The target is a CsbD family protein from Nitrospira.

Target sequence: MYNEDQFYGNWKQLKGALKENWGEFTDDDLLAIEGRTDRFEGKLQERYGERKEEVRAWVDEWLENHPYDARDQKN

Starting antibody Fv, numbered sequentially along each chain: VH: EVQLLESGGGLVQPGGSLRLSCAASGFDLDKFPMNWVRQAPGKGLEWVSSIAASTDKTYYADSLKGRFTISRDNSKNTLYLQMNSLRAEDTAVYYCARGTILALDIWGQGTLVTVSS VL: QSVLTQPPSASGTPGQRVTISCTGTSSNIRRRRFFSWYQQLPGTAPKLLIYGKNFRSSGVPNRFSGSKSGTSASLAISGLRSEDFADYYCGTSNNNSTIRVFGGGTRLEIK

Modelled complex:
Amino acid sequence: MYNEDQFYGNWKQLKGALKENWGEFTDDDLLAIEGRTDRFEGKLQERYGERKEEVRAWVDEWLENHPYDARDQKN
Amino acid sequence: EVQLLESGGGLVQPGGSLRLSCAASGFDLDKFPMNWVRQAPGKGLEWVSSIAASTDKTYYADSLKGRFTISRDNSKNTLYLQMNSLRAEDTAVYYCARGTILALDIWGQGTLVTVSS
Amino acid sequence: QSVLTQPPSASGTPGQRVTISCTGTSSNIRRRRFFSWYQQLPGTAPKLLIYGKNFRSSGVPNRFSGSKSGTSASLAISGLRSEDFADYYCGTSNNNSTIRVFGGGTRLEIK
Repeated sequence: MYNEDQFYGNWKQLKGALKENWGEFTDDDLLAIEGRTDRFEGKLQERYGERKEEVRAWVDEWLENHPYDARDQKN
Repeated sequence: EVQLLESGGGLVQPGGSLRLSCAASGFDLDKFPMNWVRQAPGKGLEWVSSIAASTDKTYYADSLKGRFTISRDNSKNTLYLQMNSLRAEDTAVYYCARGTILALDIWGQGTLVTVSS
Repeated sequence: QSVLTQPPSASGTPGQRVTISCTGTSSNIRRRRFFSWYQQLPGTAPKLLIYGKNFRSSGVPNRFSGSKSGTSASLAISGLRSEDFADYYCGTSNNNSTIRVFGGGTRLEIK
């Protein structure tokens, strides 16, 4: 499971990347997630079911290659 | 059953043009990134181009600069590769493939393009 | 620029375990944690075997497995069978998910 702070801190960019790679997520799904991993997991199960592990692996790889920049950490 | 079927390959002279098609069945093309990958005779796999899911953002290998155009027609559930200014080194089997950065999970059978005088 | 390096060939006898390496040489490729693996039987299209951390594509036997250490990935095949004679490719992409990269391929021969 990916780190909550990394997921939240990267959400703006990750949202765009999810839309481009995992088209079962709707725009409303992506808006509802708001960078929260618990909401992402709910939508992931709803849209991908048994394929959810594939999407998780993709998100984990994506986050590994987009390290969280503390200077972008403004609430 | 999920399937990809390429067509449109053939013999073409250097400098010529050719459009490849890839018909998808069993899934909606706009839900997945779609890719073209080629393989020259006796050689390895080479990524050519991708088009993003949901958006029509496109990506190309640097070596192809401006000569090839990937597109799709969602009403026909078909992916295209327009190839212009063809060269001998473009001779290859061209595969369409569905998938993301992690995995190309569905491949077509390929269509052969031969560029020769 | 840099791509994935694979040995051009590997060999084994039925029942053996073999590994095929896939090594990234650039900083962008060194950051990749996950690699995909493809089998290409003679005269056929490539087929996905392994992706993500170590997930097998549907229908792929559990004698195929993947691993990764630093910038290097490995495909392991245990219990070798004659039908495993094929070319094997690794693949990954850059940080922006925009460029796909394949290794040069490894021809696996079964003696």

All structures and binding outcomes here are computed predictions, and none comes from an experiment.

## Step 1: heavy-chain A52N

A52, in CDR-H2, packs against the target's E20. The mutant comes out behind in the prediction, and the parent sequence stays. No reliable pose emerges, so crowding by the larger, polar asparagine is only a possible explanation.

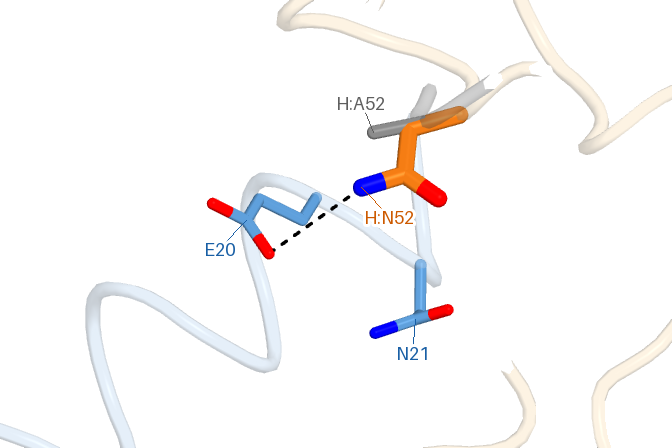
Heavy-chain A52N beside target E20 and N21, with the old side chain gray, the new one orange and target residues blue. Dashes in these pictures mark polar contacts in a single prediction; a bond that most other predictions lack is treated as absent in the text.

## Step 2: heavy-chain P33L

P33, in CDR-H1, rests against the target's N21. Predicted binding is essentially unchanged, and proline stays. Leucine only grazes target E20 and N21. Two heavy-chain packing contacts disappear while the light chain gains hydrogen bonds to target W58 and W62, changes that may cancel out.

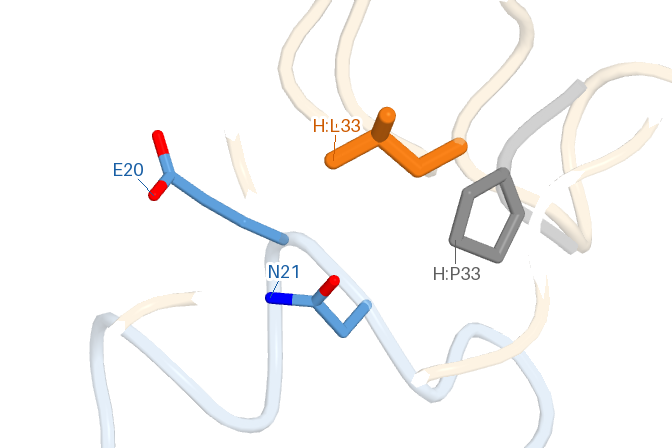
Heavy-chain P33L near target E20 and N21.

## Step 3: light-chain T98L

T98, in CDR-L3, has no lasting contact with the target. The calculation favors the mutant, which becomes the parent sequence. Leucine just reaches target E20 and N21. Elsewhere, heavy-chain K31 gains packing on target G23 and light-chain F34 on target W58, while several contacts go, including a hydrogen bond from heavy-chain Y59 to target E20. The benefit may be indirect, through how the loops sit.

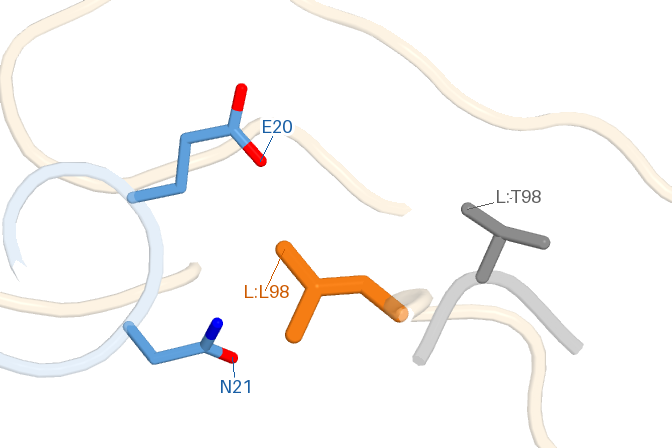
Light-chain T98L near target E20 and N21.

## Step 4: light-chain N96I

N96, also in CDR-L3, brushes the target's W62 and H66. The mutant underperforms in silico and is dropped. Isoleucine makes no persistent contact, so it probably adds hydrophobic surface without burying it.

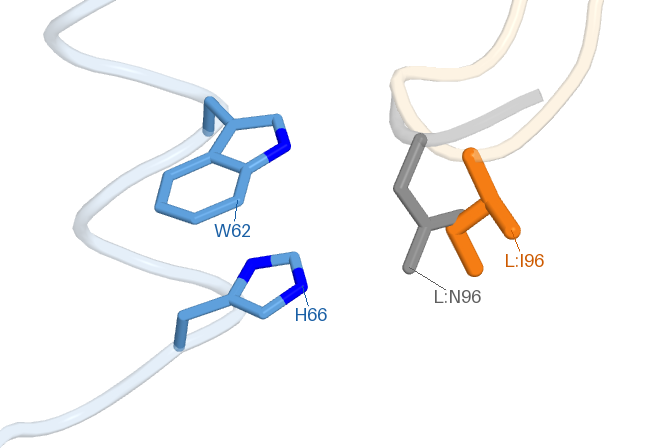
Light-chain N96I with target W62 and H66.

## Step 5: heavy-chain K57R/light-chain N95S

Heavy-chain K57, in CDR-H2, forms a salt bridge with target E20. Light-chain N95, in CDR-L3, hydrogen-bonds to the backbone of target E61 and packs against W62. The double mutant is a poorer predicted binder, and neither mutation is kept.

Arginine preserves the salt bridge, while the serine position makes a backbone hydrogen bond with target W62 and touches N65. CDR-H2 gains contacts, but light-chain F34 and F55 lose their packing on target W58 and E54, respectively. That loss may matter, though the two mutations' effects cannot be separated.

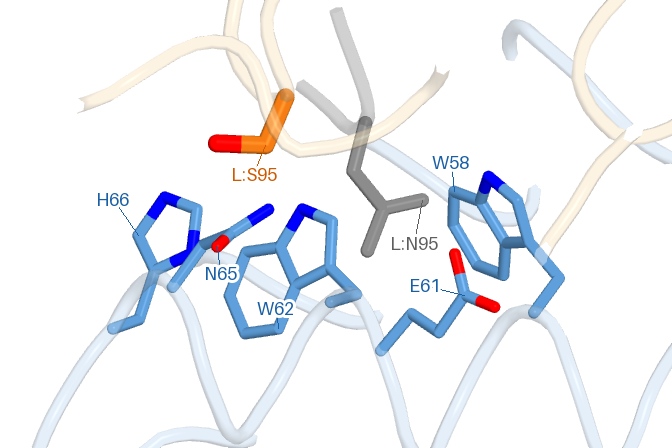
Light-chain N95S with target W58, E61, W62, N65 and H66.

## Step 6: light-chain L98I

L98 lightly touches the target's E20 and N21. Predicted binding is weaker, so leucine stays. Isoleucine grazes only N21. The heavy-chain Y59 hydrogen bond returns, but heavy-chain I101 loses its packing on target N21 and light-chain F34 on target W58. Like the original threonine, isoleucine branches at the beta carbon, which may suit this loop less well.

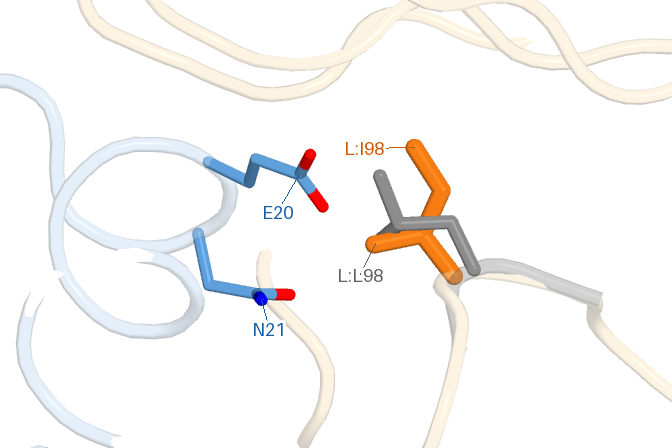
Light-chain L98I near target E20 and N21.

## Step 7: heavy-chain A53M

A53, in CDR-H2, shares a backbone-to-backbone hydrogen bond with target E20. The mutant comes out far behind in the prediction and is discarded. Its pose is too uncertain to interpret, but such close backbone pairing plausibly leaves little room for a long side chain.

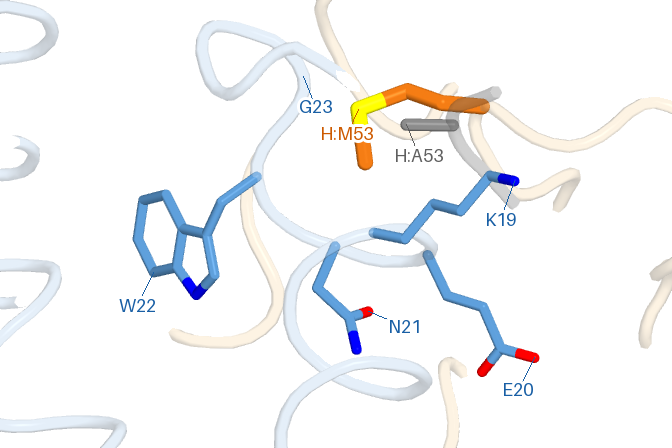
Heavy-chain A53M beside target K19 through G23.

## Step 8: heavy-chain I101P

I101, in CDR-H3, packs against the target's N21 and W58. The mutant outperforms the parent sequence in silico and replaces it. Proline keeps both contacts and adds target W22. Its compact ring likely fits well against the two tryptophans and may also stiffen the loop.

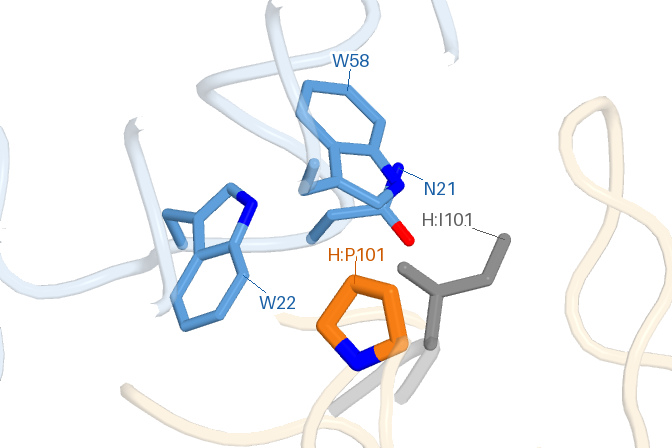
Heavy-chain I101P with target N21, W22 and W58.

## Step 9: light-chain R31K

R31, in CDR-L1, makes only glancing contact with target N65. The prediction hardly moves, and arginine is retained. Lysine has no regular contact with the target, consistent with a peripheral position that tolerates either basic residue.

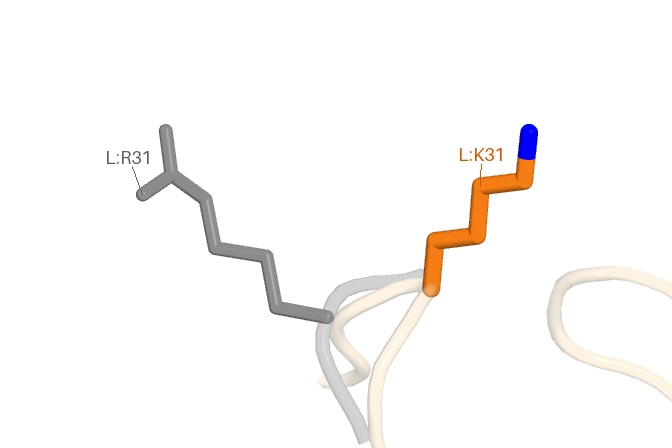
Light-chain R31K, with no target residue close enough to draw.

## Step 10: light-chain K53R/N95V

K53, in CDR-L2, has no sustained target contact, while N95 now packs against target E61 and W62. Predicted binding is stronger, and both mutations enter the parent sequence.

Arginine reaches target A57 and D60, forming a salt bridge with the latter. Valine packs against target W58, E61, W62 and N65, although heavy-chain L102 loses its contact with W58. The added charge pair and the nonpolar side chain beside the tryptophans are both plausible contributors, but neither is tested alone.

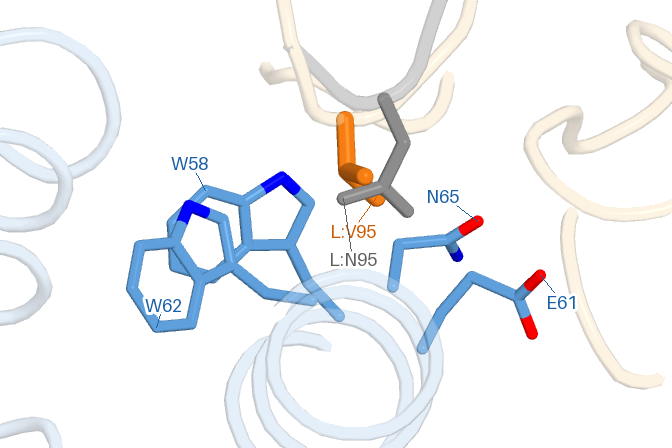
Light-chain N95V with target W58, E61, W62 and N65.

## Step 11: heavy-chain S54E

S54, in CDR-H2, packs against target K19 and hydrogen-bonds to its backbone. The mutation is disfavored by the calculation and is not kept. Glutamate retains the packing but loses the hydrogen bond, probably because its side chain cannot donate one. It forms no compensating salt bridge with the lysine.

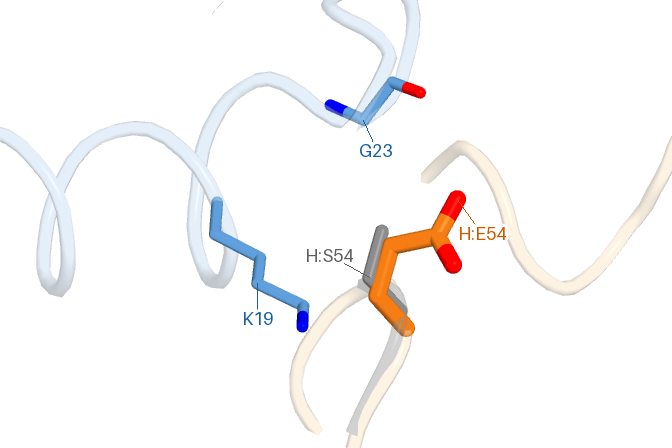
Heavy-chain S54E near target K19 and G23.

## Step 12: heavy-chain S54N

The parent's S54 again supplies packing and a hydrogen bond at target K19. This mutant comes out about level in the prediction, so serine stays. Asparagine preserves both interactions, and heavy-chain A53 gains packing on target E20. Together with the glutamate result, this suggests that the position needs a hydrogen-bond donor.

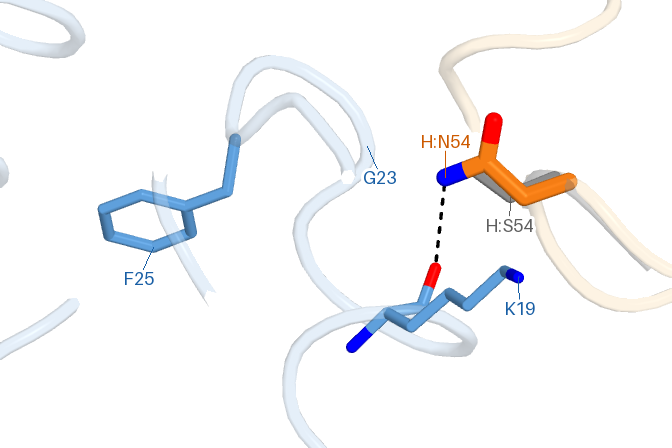
Heavy-chain S54N near target K19, G23 and F25.

## Step 13: light-chain Y51K

Y51, a framework residue, packs against target E54 and hydrogen-bonds to it. The mutant is a poorer predicted binder, and tyrosine remains. Lysine keeps the packing and forms a salt bridge with E54, but it also lies near the target's positive R51. Heavy-chain D105 loses its salt bridge to that arginine, and heavy-chain R98 no longer sits close to it. Repulsion and the lost bridge likely outweigh the new charge pair.

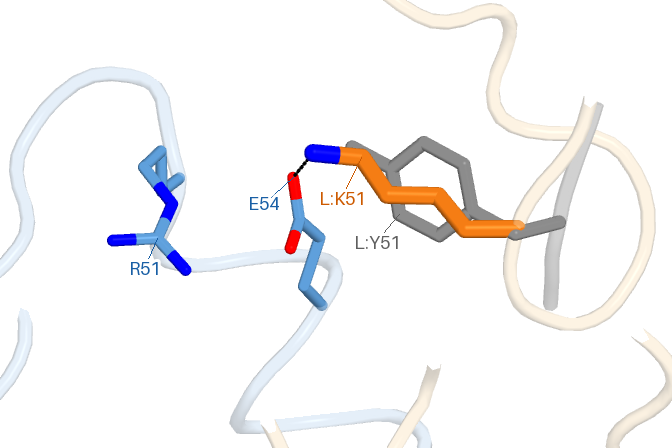
Light-chain Y51K with target R51 and E54.

## Step 14: heavy-chain D105E

D105, in CDR-H3, forms a salt bridge with target R51. The mutant comes out ahead in the prediction and becomes the parent sequence. Glutamate keeps the bridge, although it also approaches the target's negative E54. Its extra length may improve the bridge's geometry, but the contacts alone do not explain the gain.

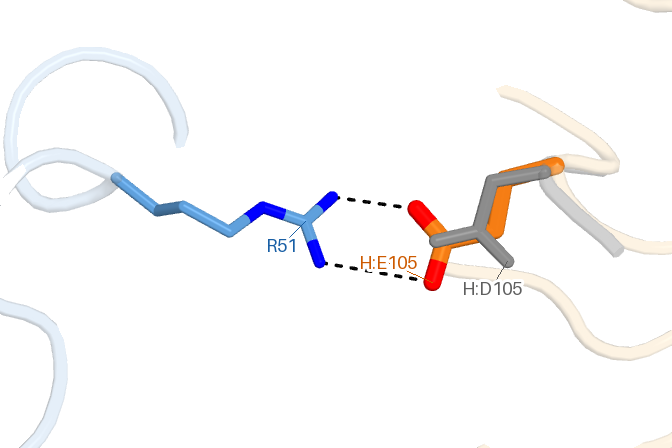
Heavy-chain D105E with target R51.

## Step 15: heavy-chain A53R

A53 still pairs with target E20 through their backbones. Predicted binding is weaker, and alanine is kept. Arginine packs against target E20 and G23 and hydrogen-bonds to the backbone of K19, but the original pairing is gone. Despite a few gains elsewhere, heavy-chain P33 loses its contact with target N21, and heavy-chain S54 loses both of its interactions with target K19. As with methionine, bulk probably disturbs a close fit.

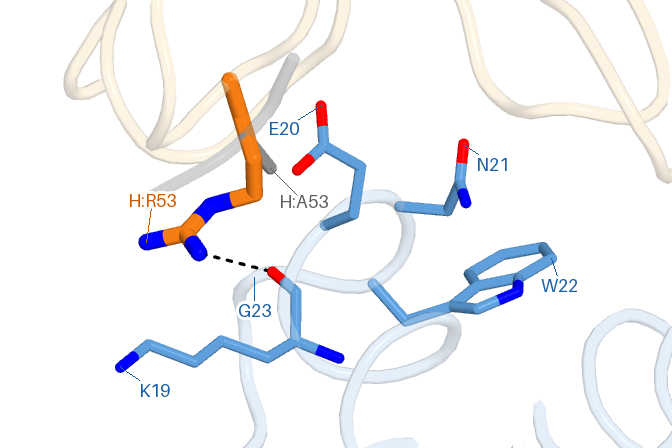
Heavy-chain A53R beside target K19 through G23.

## The resulting design

The best design carries heavy-chain I101P/D105E and light-chain K53R/N95V/T98L. It is a far better predicted binder than the starting antibody, with a confidently modelled interface.

Final sequence: VH: EVQLLESGGGLVQPGGSLRLSCAASGFDLDKFPMNWVRQAPGKGLEWVSSIAASTDKTYYADSLKGRFTISRDNSKNTLYLQMNSLRAEDTAVYYCARGTPLALEIWGQGTLVTVSS VL: QSVLTQPPSASGTPGQRVTISCTGTSSNIRRRRFFSWYQQLPGTAPKLLIYGRNFRSSGVPNRFSGSKSGTSASLAISGLRSEDFADYYCGTSNVNSLIRVFGGGTRLEIK

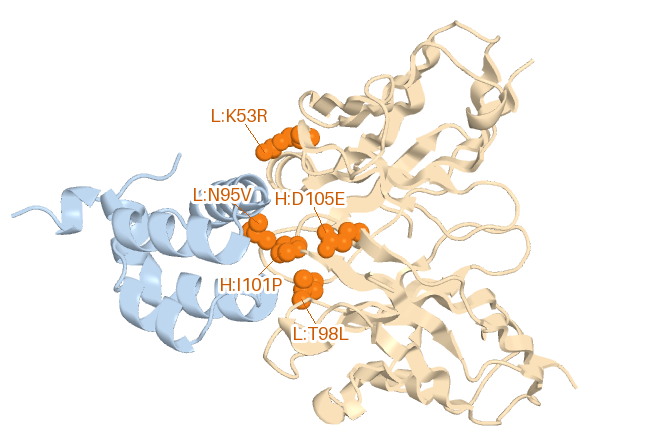
The final complex, with the target pale blue, the binder pale orange and side chains that differ from the start shown as orange spheres.

## What the predictions favor

Along target K19 to E24, the predictions favor close backbone pairing through heavy-chain K31 and A53, small side chains at heavy-chain 52 and 53, and a hydrogen-bond donor, serine or asparagine, at heavy-chain 54. Heavy-chain K31 and K57 supply positive partners for target E24 and E20, respectively.

Around target W22, W58 and W62, they favor nonpolar packing, provided by heavy-chain P101 and L102 and light-chain F34 and V95. Of these, only the proline has an isolated benefit. Light-chain L98 and R53 are retained without steady contacts in the final model, so their roles are less certain.

At target R51 and E54, the favored arrangement is glutamate at heavy-chain 105 for the arginine and a neutral tyrosine at light-chain 51 for the glutamate.

The predictions argue against larger side chains at heavy-chain 52 and 53, glutamate at heavy-chain 54, beta-branched residues at light-chain 98, isoleucine at light-chain 96, and an added positive charge beside target R51.